# Substitutions at a nanobody's interface with a pilus biosynthesis protein

The target was a toxin co-regulated pilus biosynthesis Q family protein from Xanthomonadaceae.

Target sequence: MNRLSDVTHAIPLQQTHVYQSSPTDSTLKGLLTRWAKDGGMTLSYLHPNDYTLYVPVGDIRTTSIVEAAAELSRAYAGQGVVVSVEKSRIIVSVAGGSTDVEPLPAAGIAPMSPTPAR

Starting nanobody, numbered sequentially along its chain: EVQLVESGGRLVRTGGSLRLSCAASGFTSSIDTMGWFRQAPGKEREVVAAIDVDGGDTWHADSVKGRFTISRDNAKNTVYLQMNSLKPEDTAVYYCAAGVYSSSTDRFHNYWGQGTQVTVSS

Computed backbone of the complex, before any changes:
């Protein structure tokens, strides 16, 4: 007799992701790599430097990646860091310049890996 | 054994062109971001251009937009800075930089080379 369990197993929720720092995050690029992966986005890191996380980053907690990017931009404005979102892409760049982004692949299977390969 | 090796800096006339190269070697993880800084005498170092090596997205500072172009080779080990319409204010030491994720330490590391001198004469 095949009987279903009396207890439902939670399918991992497809809830809106909460963007916040974690104790395992150590740098801005690392944090954003994790956020992109968690949110199903691509990270385009167009800043030649990485930065340590510091207190204002710990205050970020939101379900909006656009709001999270704006909060990061404020936190790192003194370093000239700009964090923005374009469709499914998180972009990190430098104030006082402009970006040229490649078009996202057409609908279908896209090879959109986070930056470091393991 | 990690190395970033710049080349191509020299004396050129105003209005001239020059191409800088930066070859990356000795990295155990893939490099995903490379860029160019410059530092003129008595000034702070400034970012000139950056590229996402895998995706090809680029960034250029307003001061060089339309004149300088960052690019990469097919193997994604070398980036270039094509510098056109050079001006005396472009005179600086140009440094290559790379961001690399180390899976062994779960950390990102910045590397940069020793720099190459570009001098633009009037």
């Amino acid at each position: 007799m095949n009987r279903l369990s009396d207890v439902t197993h939670a399918i991992p929720l497809q809830q809106t992701h909460v963007y916040q720092s974690s104790p395992t995050d150590s740098t801005l690029k690392g944090l954003l790599t994790r956020w992109a992966k968690d949110g199903g986005m691509t990270l385009s890191y167009l800043h030649p430097n990485d930065y340590t996380l510091y207190v204002p980053v710990g205050d970020i907690r939101t379900t909006s990646i656009v709001e999270a990017a704006a909060e990061l931009s404020r936190a790192y404005a003194g370093q000239g860091v700009v964090v923005s979102v374009e469709k499914s892409r998180i972009i990190v760049s430098v104030a006082g310049g402009s970006t040229d982004v490649e078009p996202l692949p057409a609908a279908g299977i896209a090879p959109m890996s986070p930056t470091p390969a393991r | 054994e990690v190395q970033l090796v710049e080349s191509g800096g020299r004396l050129v006339r105003t209005g001239g062109s020059l191409r800088l190269s930066c070859a990356a070697s000795g990295f155990t993880s893939s490099i995903d971001t490379m860029g160019w800084f410059r530092q003129a005498p008595g000034k702070e170092r400034e970012v000139v251009a950056a590229i996402d090596v895998d995706g090809g997205d680029t960034w250029h500072a307003d001061s060089v937009k339309g004149r300088f172009t960052i690019s990469r080779d097919n193997a994604k080990n070398t980036v270039y800075l094509q510098m056109n319409s050079l001006k005396p204010e472009d005179t600086a030491v140009y440094y290559c930089a790379a961001g690399v994720y180390s899976s062994s330490t779960d950390r990102f590391h910045n590397y940069w080379g020793q720099g190459t001198q570009v001098t633009v004469s009037s």

All structures and outcomes here came from computed predictions of the interface, not from measurements.

## CDR2 and CDR3 against the target's strands and loops

The first mutant, W59Y with F108E, was a poorer predicted binder than the starting design, which remained the incumbent. In CDR2, W59 had covered target L46, S93, V94, G97, S98 and T99. The smaller tyrosine kept the hydrogen bond to the V94 backbone but no longer reached S93 or S98. In CDR3, F108 had rested against target K29 and D50, whereas glutamate touched only D50, a like charge. Either the smaller ring or that repulsion could have been responsible.

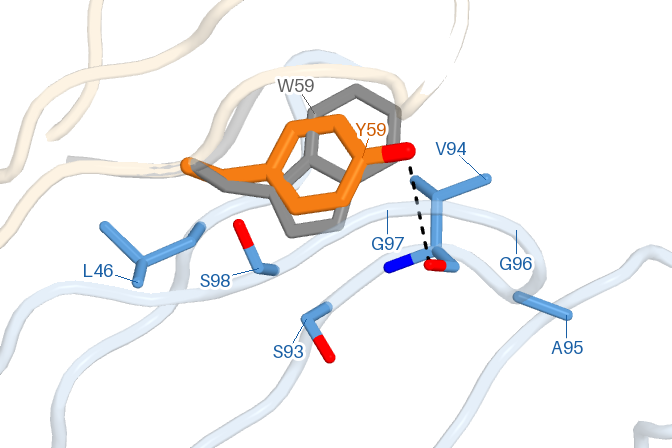
W59Y near target L46, S93, V94 and S98, with the old side chain gray, the new one orange and target residues blue. Dashes in these pictures mark polar contacts in a single prediction; the text counts only contacts that most of the models share.

Pairing T58I in CDR2 with N110F in CDR3 reduced predicted binding. Isoleucine preserved the backbone hydrogen bond from T58 to target D100 and added packing against target D100, V101 and E102. Phenylalanine settled on target P48, which N110 had only grazed. The pose shifted, however, and although binder D52 gained a salt bridge to target R89, binder D57 lost its hold on V101 and E102. The new contacts apparently did not repay the rearrangement.

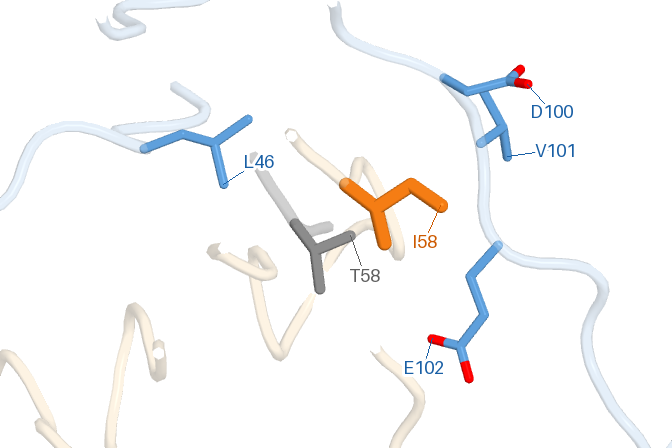
T58I beside target D100, V101 and E102.

With T58N alone, predicted affinity was far lower, and the nanobody could not be placed confidently on the target. The bond from T58 to target D100 used the backbone, which asparagine could in principle also supply. Threonine, however, branches at its beta carbon and favors an extended chain, so it may have held that backbone in position.

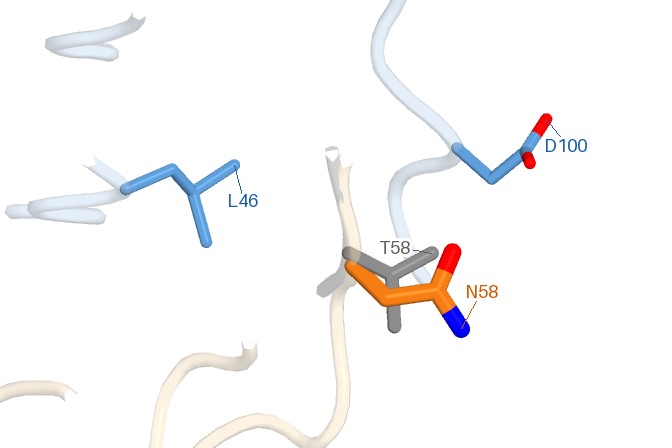
T58N laid onto the incumbent's pose, near target L46 and D100.

The mutant carrying D52E and Y101F was a much poorer predicted binder and yielded no reliable pose. In CDR2, D52 had lightly brushed target L43, S44 and L46, while Y101 in CDR3 had no consistent target contact. A longer acid might have crowded the target strand, but such sparse contacts did not explain so large a loss.

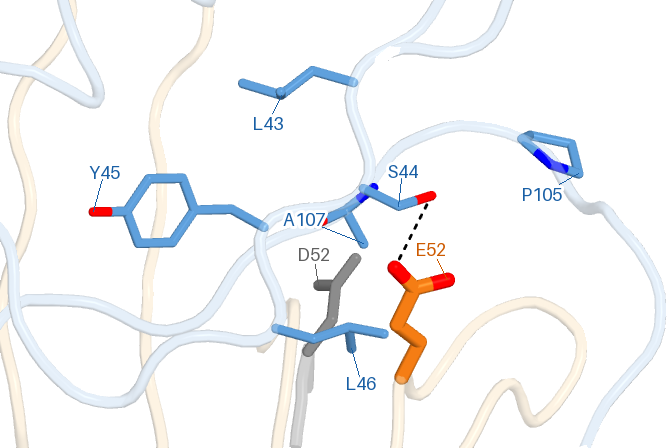
D52E near target L43, S44, Y45 and L46.

Predicted binding was also sharply reduced by G56S with N110S. Binder G56 had skimmed target E102, and N110 had sat at the edge of target P48, N49 and D50. Glycine allows backbone turns that serine finds harder, so CDR2 may have been strained. Without a dependable model of the complex, the cause remained open.

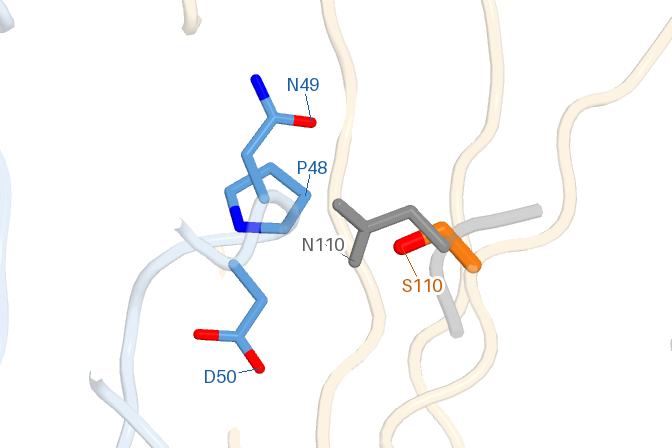
N110S beside target P48, N49 and D50.

## CDR1 and the backbone pairing at target D100

T28I, in CDR1, gave a better predicted binder and became the incumbent. Neither threonine nor isoleucine made a lasting contact with the target. Elsewhere, binder N110 gained a hydrogen bond to the backbone of target P48, while binder V47 lost its packing on P48 and binder D57 its packing on target L46. The benefit was presumably indirect, perhaps through the shape of CDR1.

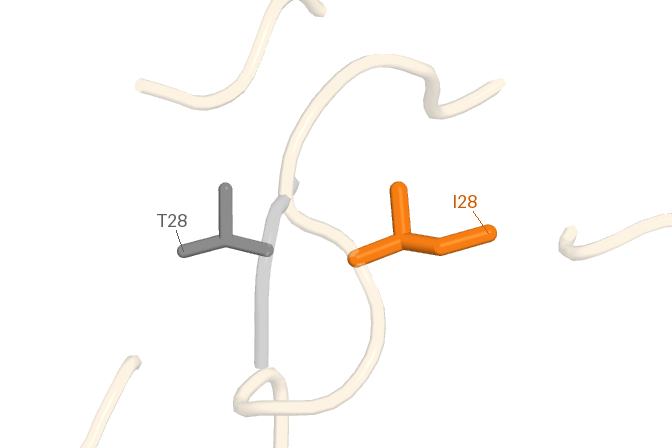
T28I with the old binder laid onto the new pose and no target residue close enough to draw.

Adding T58Y and N110D to this incumbent left predicted affinity far lower, with no trustworthy pose. Tyrosine put a bulky ring where threonine had paired with the backbone of target D100. Aspartate lacked the amide hydrogens that N110 could donate to the backbone of target P48, and brought a negative charge near target D50. Either substitution could have unsettled the interface.

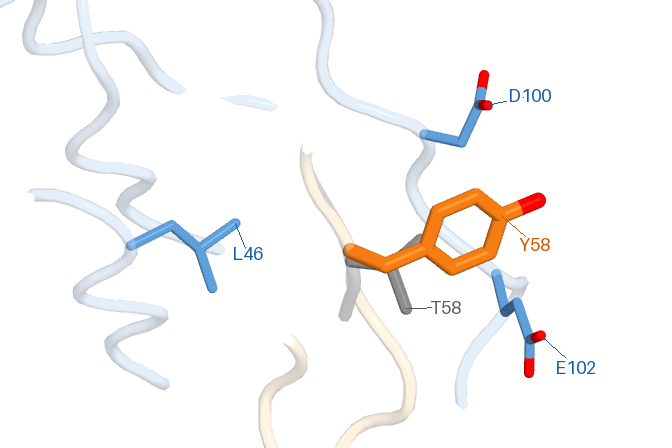
T58Y near target L46, D100 and E102.

The substitution T58S reduced predicted binding. Serine retained the backbone bond to target D100, and binder V47 even regained contact with target P48, so no lost contact accounted for the result. Because serine keeps threonine's hydroxyl but lacks its methyl branch, this suggested, as T58N had, that the branched shape mattered more than polarity.

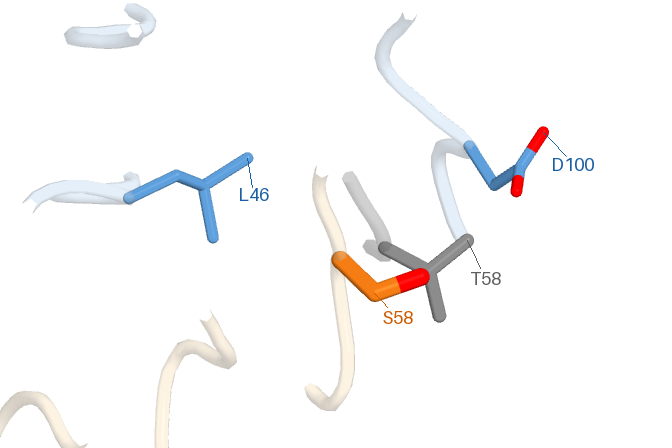
T58S beside target L46 and D100.

## The surface around target S44, L46 and R89

D57K and W59I together made a far poorer predicted binder, for which no convincing complex emerged. D57 had formed a salt bridge with target R89 and hydrogen bonds to target S44 and the E102 backbone. Lysine would have faced that arginine with a like charge. Isoleucine could supply neither the broad face of W59 nor its side-chain bond to the backbone of target V94. Both were plausible causes.

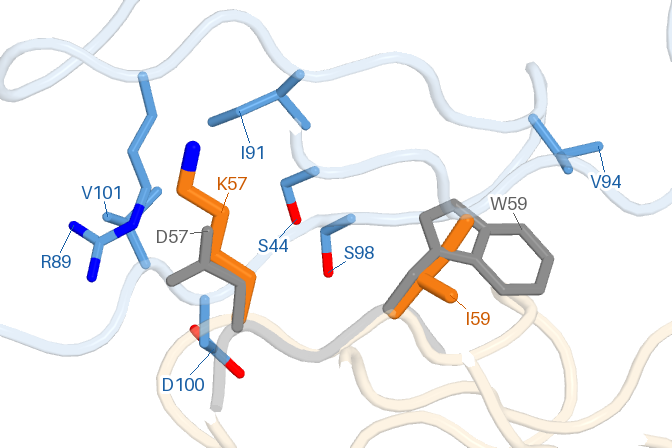
D57K and W59I laid onto the incumbent's pose, near target S44, R89, V94 and S98.

Predicted affinity was lower for T33S combined with D52E. In CDR1, T33 had hydrogen-bonded to the backbone of target Y45, which serine scarcely reached. Glutamate lay against target S44 as D52 had, gaining no partner from its extra length. A new bond from binder D106 to target S26 was evidently not enough to compensate.

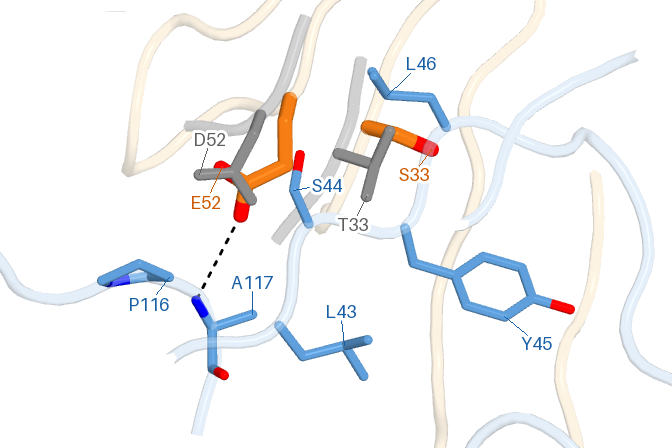
D52E and T33S along target L43, S44, Y45 and L46.

The D52N and D57G mutant showed reduced predicted binding. Asparagine traded contact with target S44 for packing on target L46 and a hydrogen bond to the Y45 backbone. Glycine gave up the salt bridge to target R89 and the bonds to S44 and E102. The pose moved, separating binder W59 from L46 and binder F108 from target K29, though some contacts formed elsewhere. Losing the D57 carboxylate was a likely cause, but it was not tested alone.

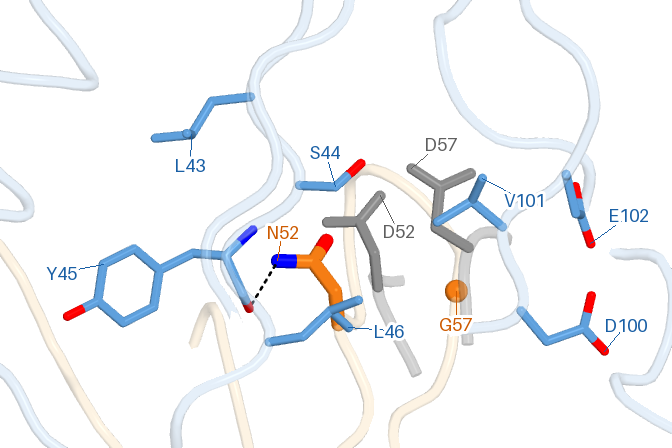
D57G and D52N near target S44, Y45, L46, V101 and E102.

When W59H was paired with D106S, predicted binding was greatly reduced and the pose became uncertain. D106, in CDR3, had only skirted target S26, T27 and G30, whereas W59 had spread across target L46, S93, V94, G97 and S98. Suspicion therefore fell mainly on histidine, whose smaller, more polar ring would have covered less of that surface.

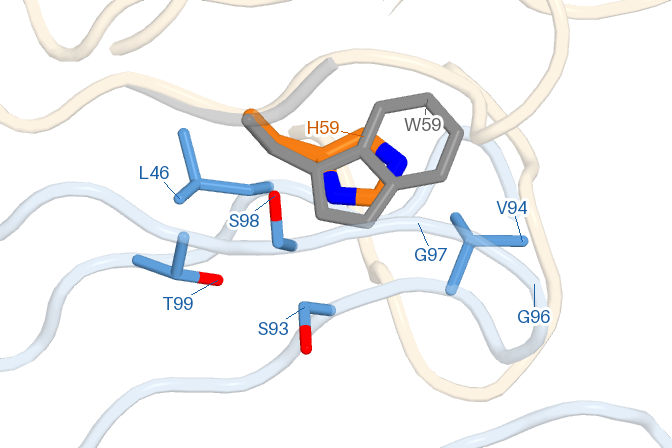
W59H laid onto the incumbent's pose, among target L46, S93, V94, G97 and S98.

## Target K29 and the stretch from T42 to D50

G55L with G99N improved predicted binding, and both joined T28I in the incumbent. In CDR2, G55 had hardly met target R89 and E102, while leucine lay against T42 and S44 on the target strand. In CDR3, G99 had lacked a stable partner, while asparagine hydrogen-bonded to target K29 and paired backbone to backbone with target P48. The pose shifted, and binder T33 also bonded to K29, although binder N110 lost its bond to P48. Both new side chains seemed to fill unused space, and neither could be credited alone.

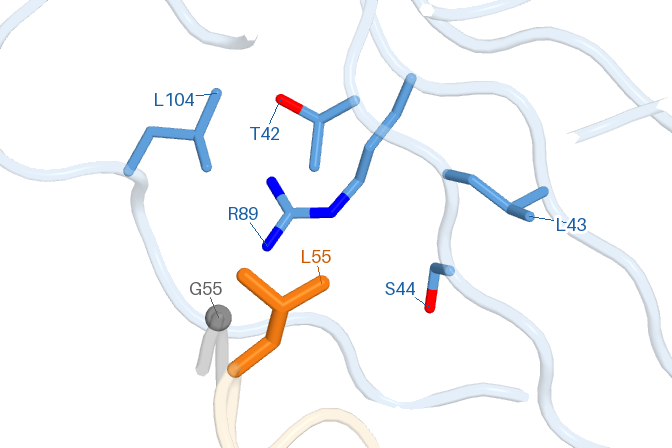
G55L beside target T42, S44 and R89.

Predicted binding was essentially unchanged by T58V with F108Y, so neither was kept. Valine preserved the backbone bond to target D100 and also leaned against that residue. Tyrosine stayed on target K29 and exchanged contact with target G30 for D50. Valine has nearly the size and branching of threonine, which fitted a preference for that shape at position 58, though the paired substitutions could have offset each other.

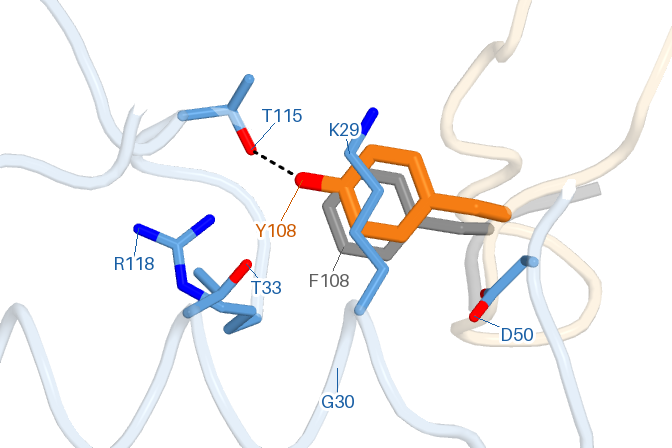
F108Y near target K29, G30 and D50.

T33S together with N99A left predicted affinity about the same, and the incumbent stood. Serine lost the hydrogen bonds from T33 to target K29 and Y45, and alanine lost those from N99 to target K29 and P48. Meanwhile binder L55, Y101 and D106 picked up contacts with target R89, K29 and S26, respectively. These may have compensated, or the lost bonds may have been worth less than they appeared.

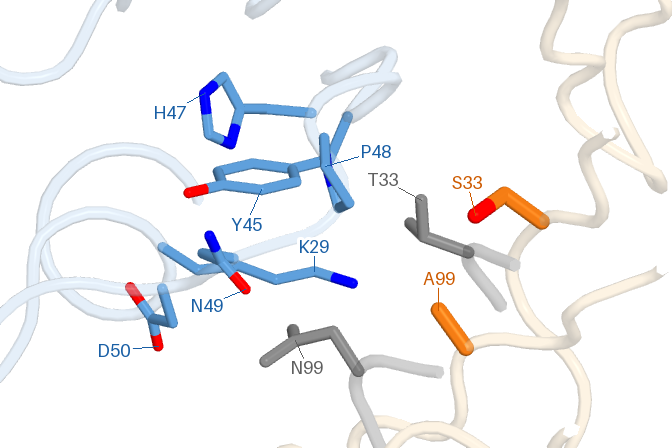
N99A and T33S near target K29, Y45 and P48.

Predicted affinity was higher with A97F and Y101H, both in CDR3, and this mutant became the incumbent. Like alanine, phenylalanine contacted target P48, but it offered an aromatic face of the kind that suits a proline ring. Histidine just grazed target K29, where Y101 had made no persistent contact. Binder D52 gained a hydrogen bond to the backbone of target Y45, while framework residue F37 of the binder left target P48 and N49. Better coverage of the proline was one possible explanation, though the substitutions were not separated.

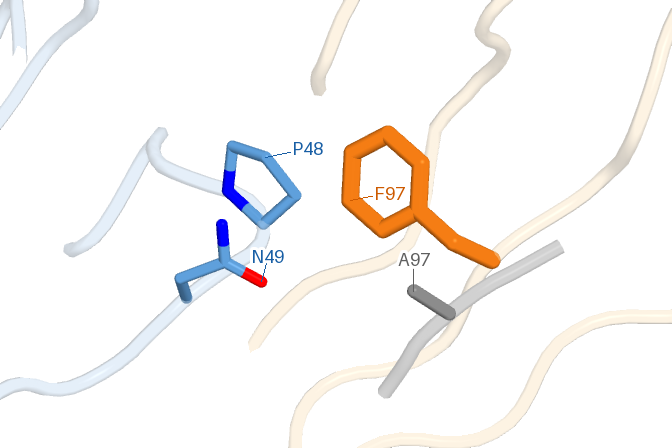
A97F beside target P48 and N49.

D52L produced a poorer predicted binder. Leucine rested on target S44 but could not replace the aspartate's hydrogen bond to the backbone of target Y45. Nearby, binder T33, L55 and D57 lost packing against target Y45, S44 and L46, respectively. A bulkier, nonpolar side chain appeared to disturb the fit along this strand.

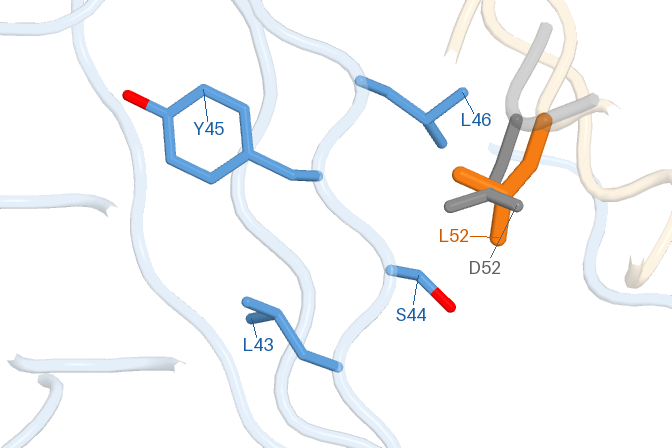
D52L along target L43, S44, Y45 and L46.

## The whole interface

The best design carried T28I, G55L, A97F, G99N and Y101H. It was a far better predicted binder than the start, with a confidently modelled interface.

Final sequence: EVQLVESGGRLVRTGGSLRLSCAASGFISSIDTMGWFRQAPGKEREVVAAIDVDLGDTWHADSVKGRFTISRDNAKNTVYLQMNSLKPEDTAVYYCFANVHSSSTDRFHNYWGQGTQVTVSS

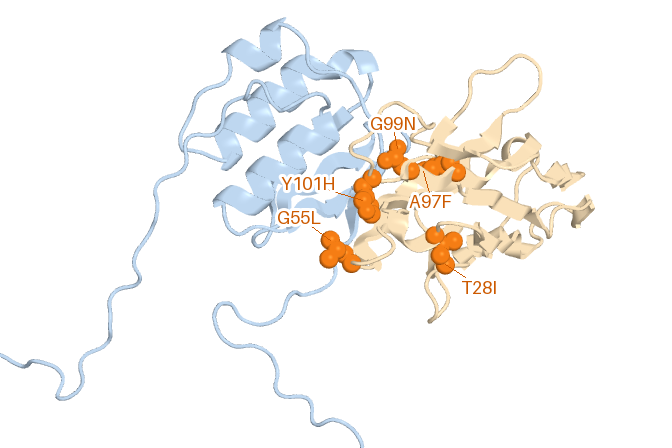
The final complex, with the target pale blue, the binder pale orange and side chains that differ from the start as orange spheres.

The predictions favored a binder anchored through CDR2. That meant the broad ring of W59 over target L46 and V94, the acid D57 facing target R89 and S44, and the short, polar D52 beside the backbone of target Y45. The evidence for W59 and D57 came only from paired substitutions. Binder T58, H60 and D62 bonded backbone to backbone with target D100, S98 and G96, and position 58 suited a small beta-branched residue, threonine or possibly valine.

Around this core, the favored design placed leucine at binder position 55 against target T42, S44 and R89, and phenylalanine at 97 against target P48. Binder D32 and N99 gave target K29 polar partners, and binder N110 bonded to target P48 and N49, although N99 appeared replaceable. Binder I28 improved predicted binding without a steady contact of its own.

The predictions argued against mutants that shrank binder W59, removed or reversed the charge of D57, lengthened D52 or made it nonpolar, or gave position 58 a larger side chain or one without a beta branch. Every mutant that replaced N110 was also a poorer predicted binder, though each carried another substitution that may have been responsible.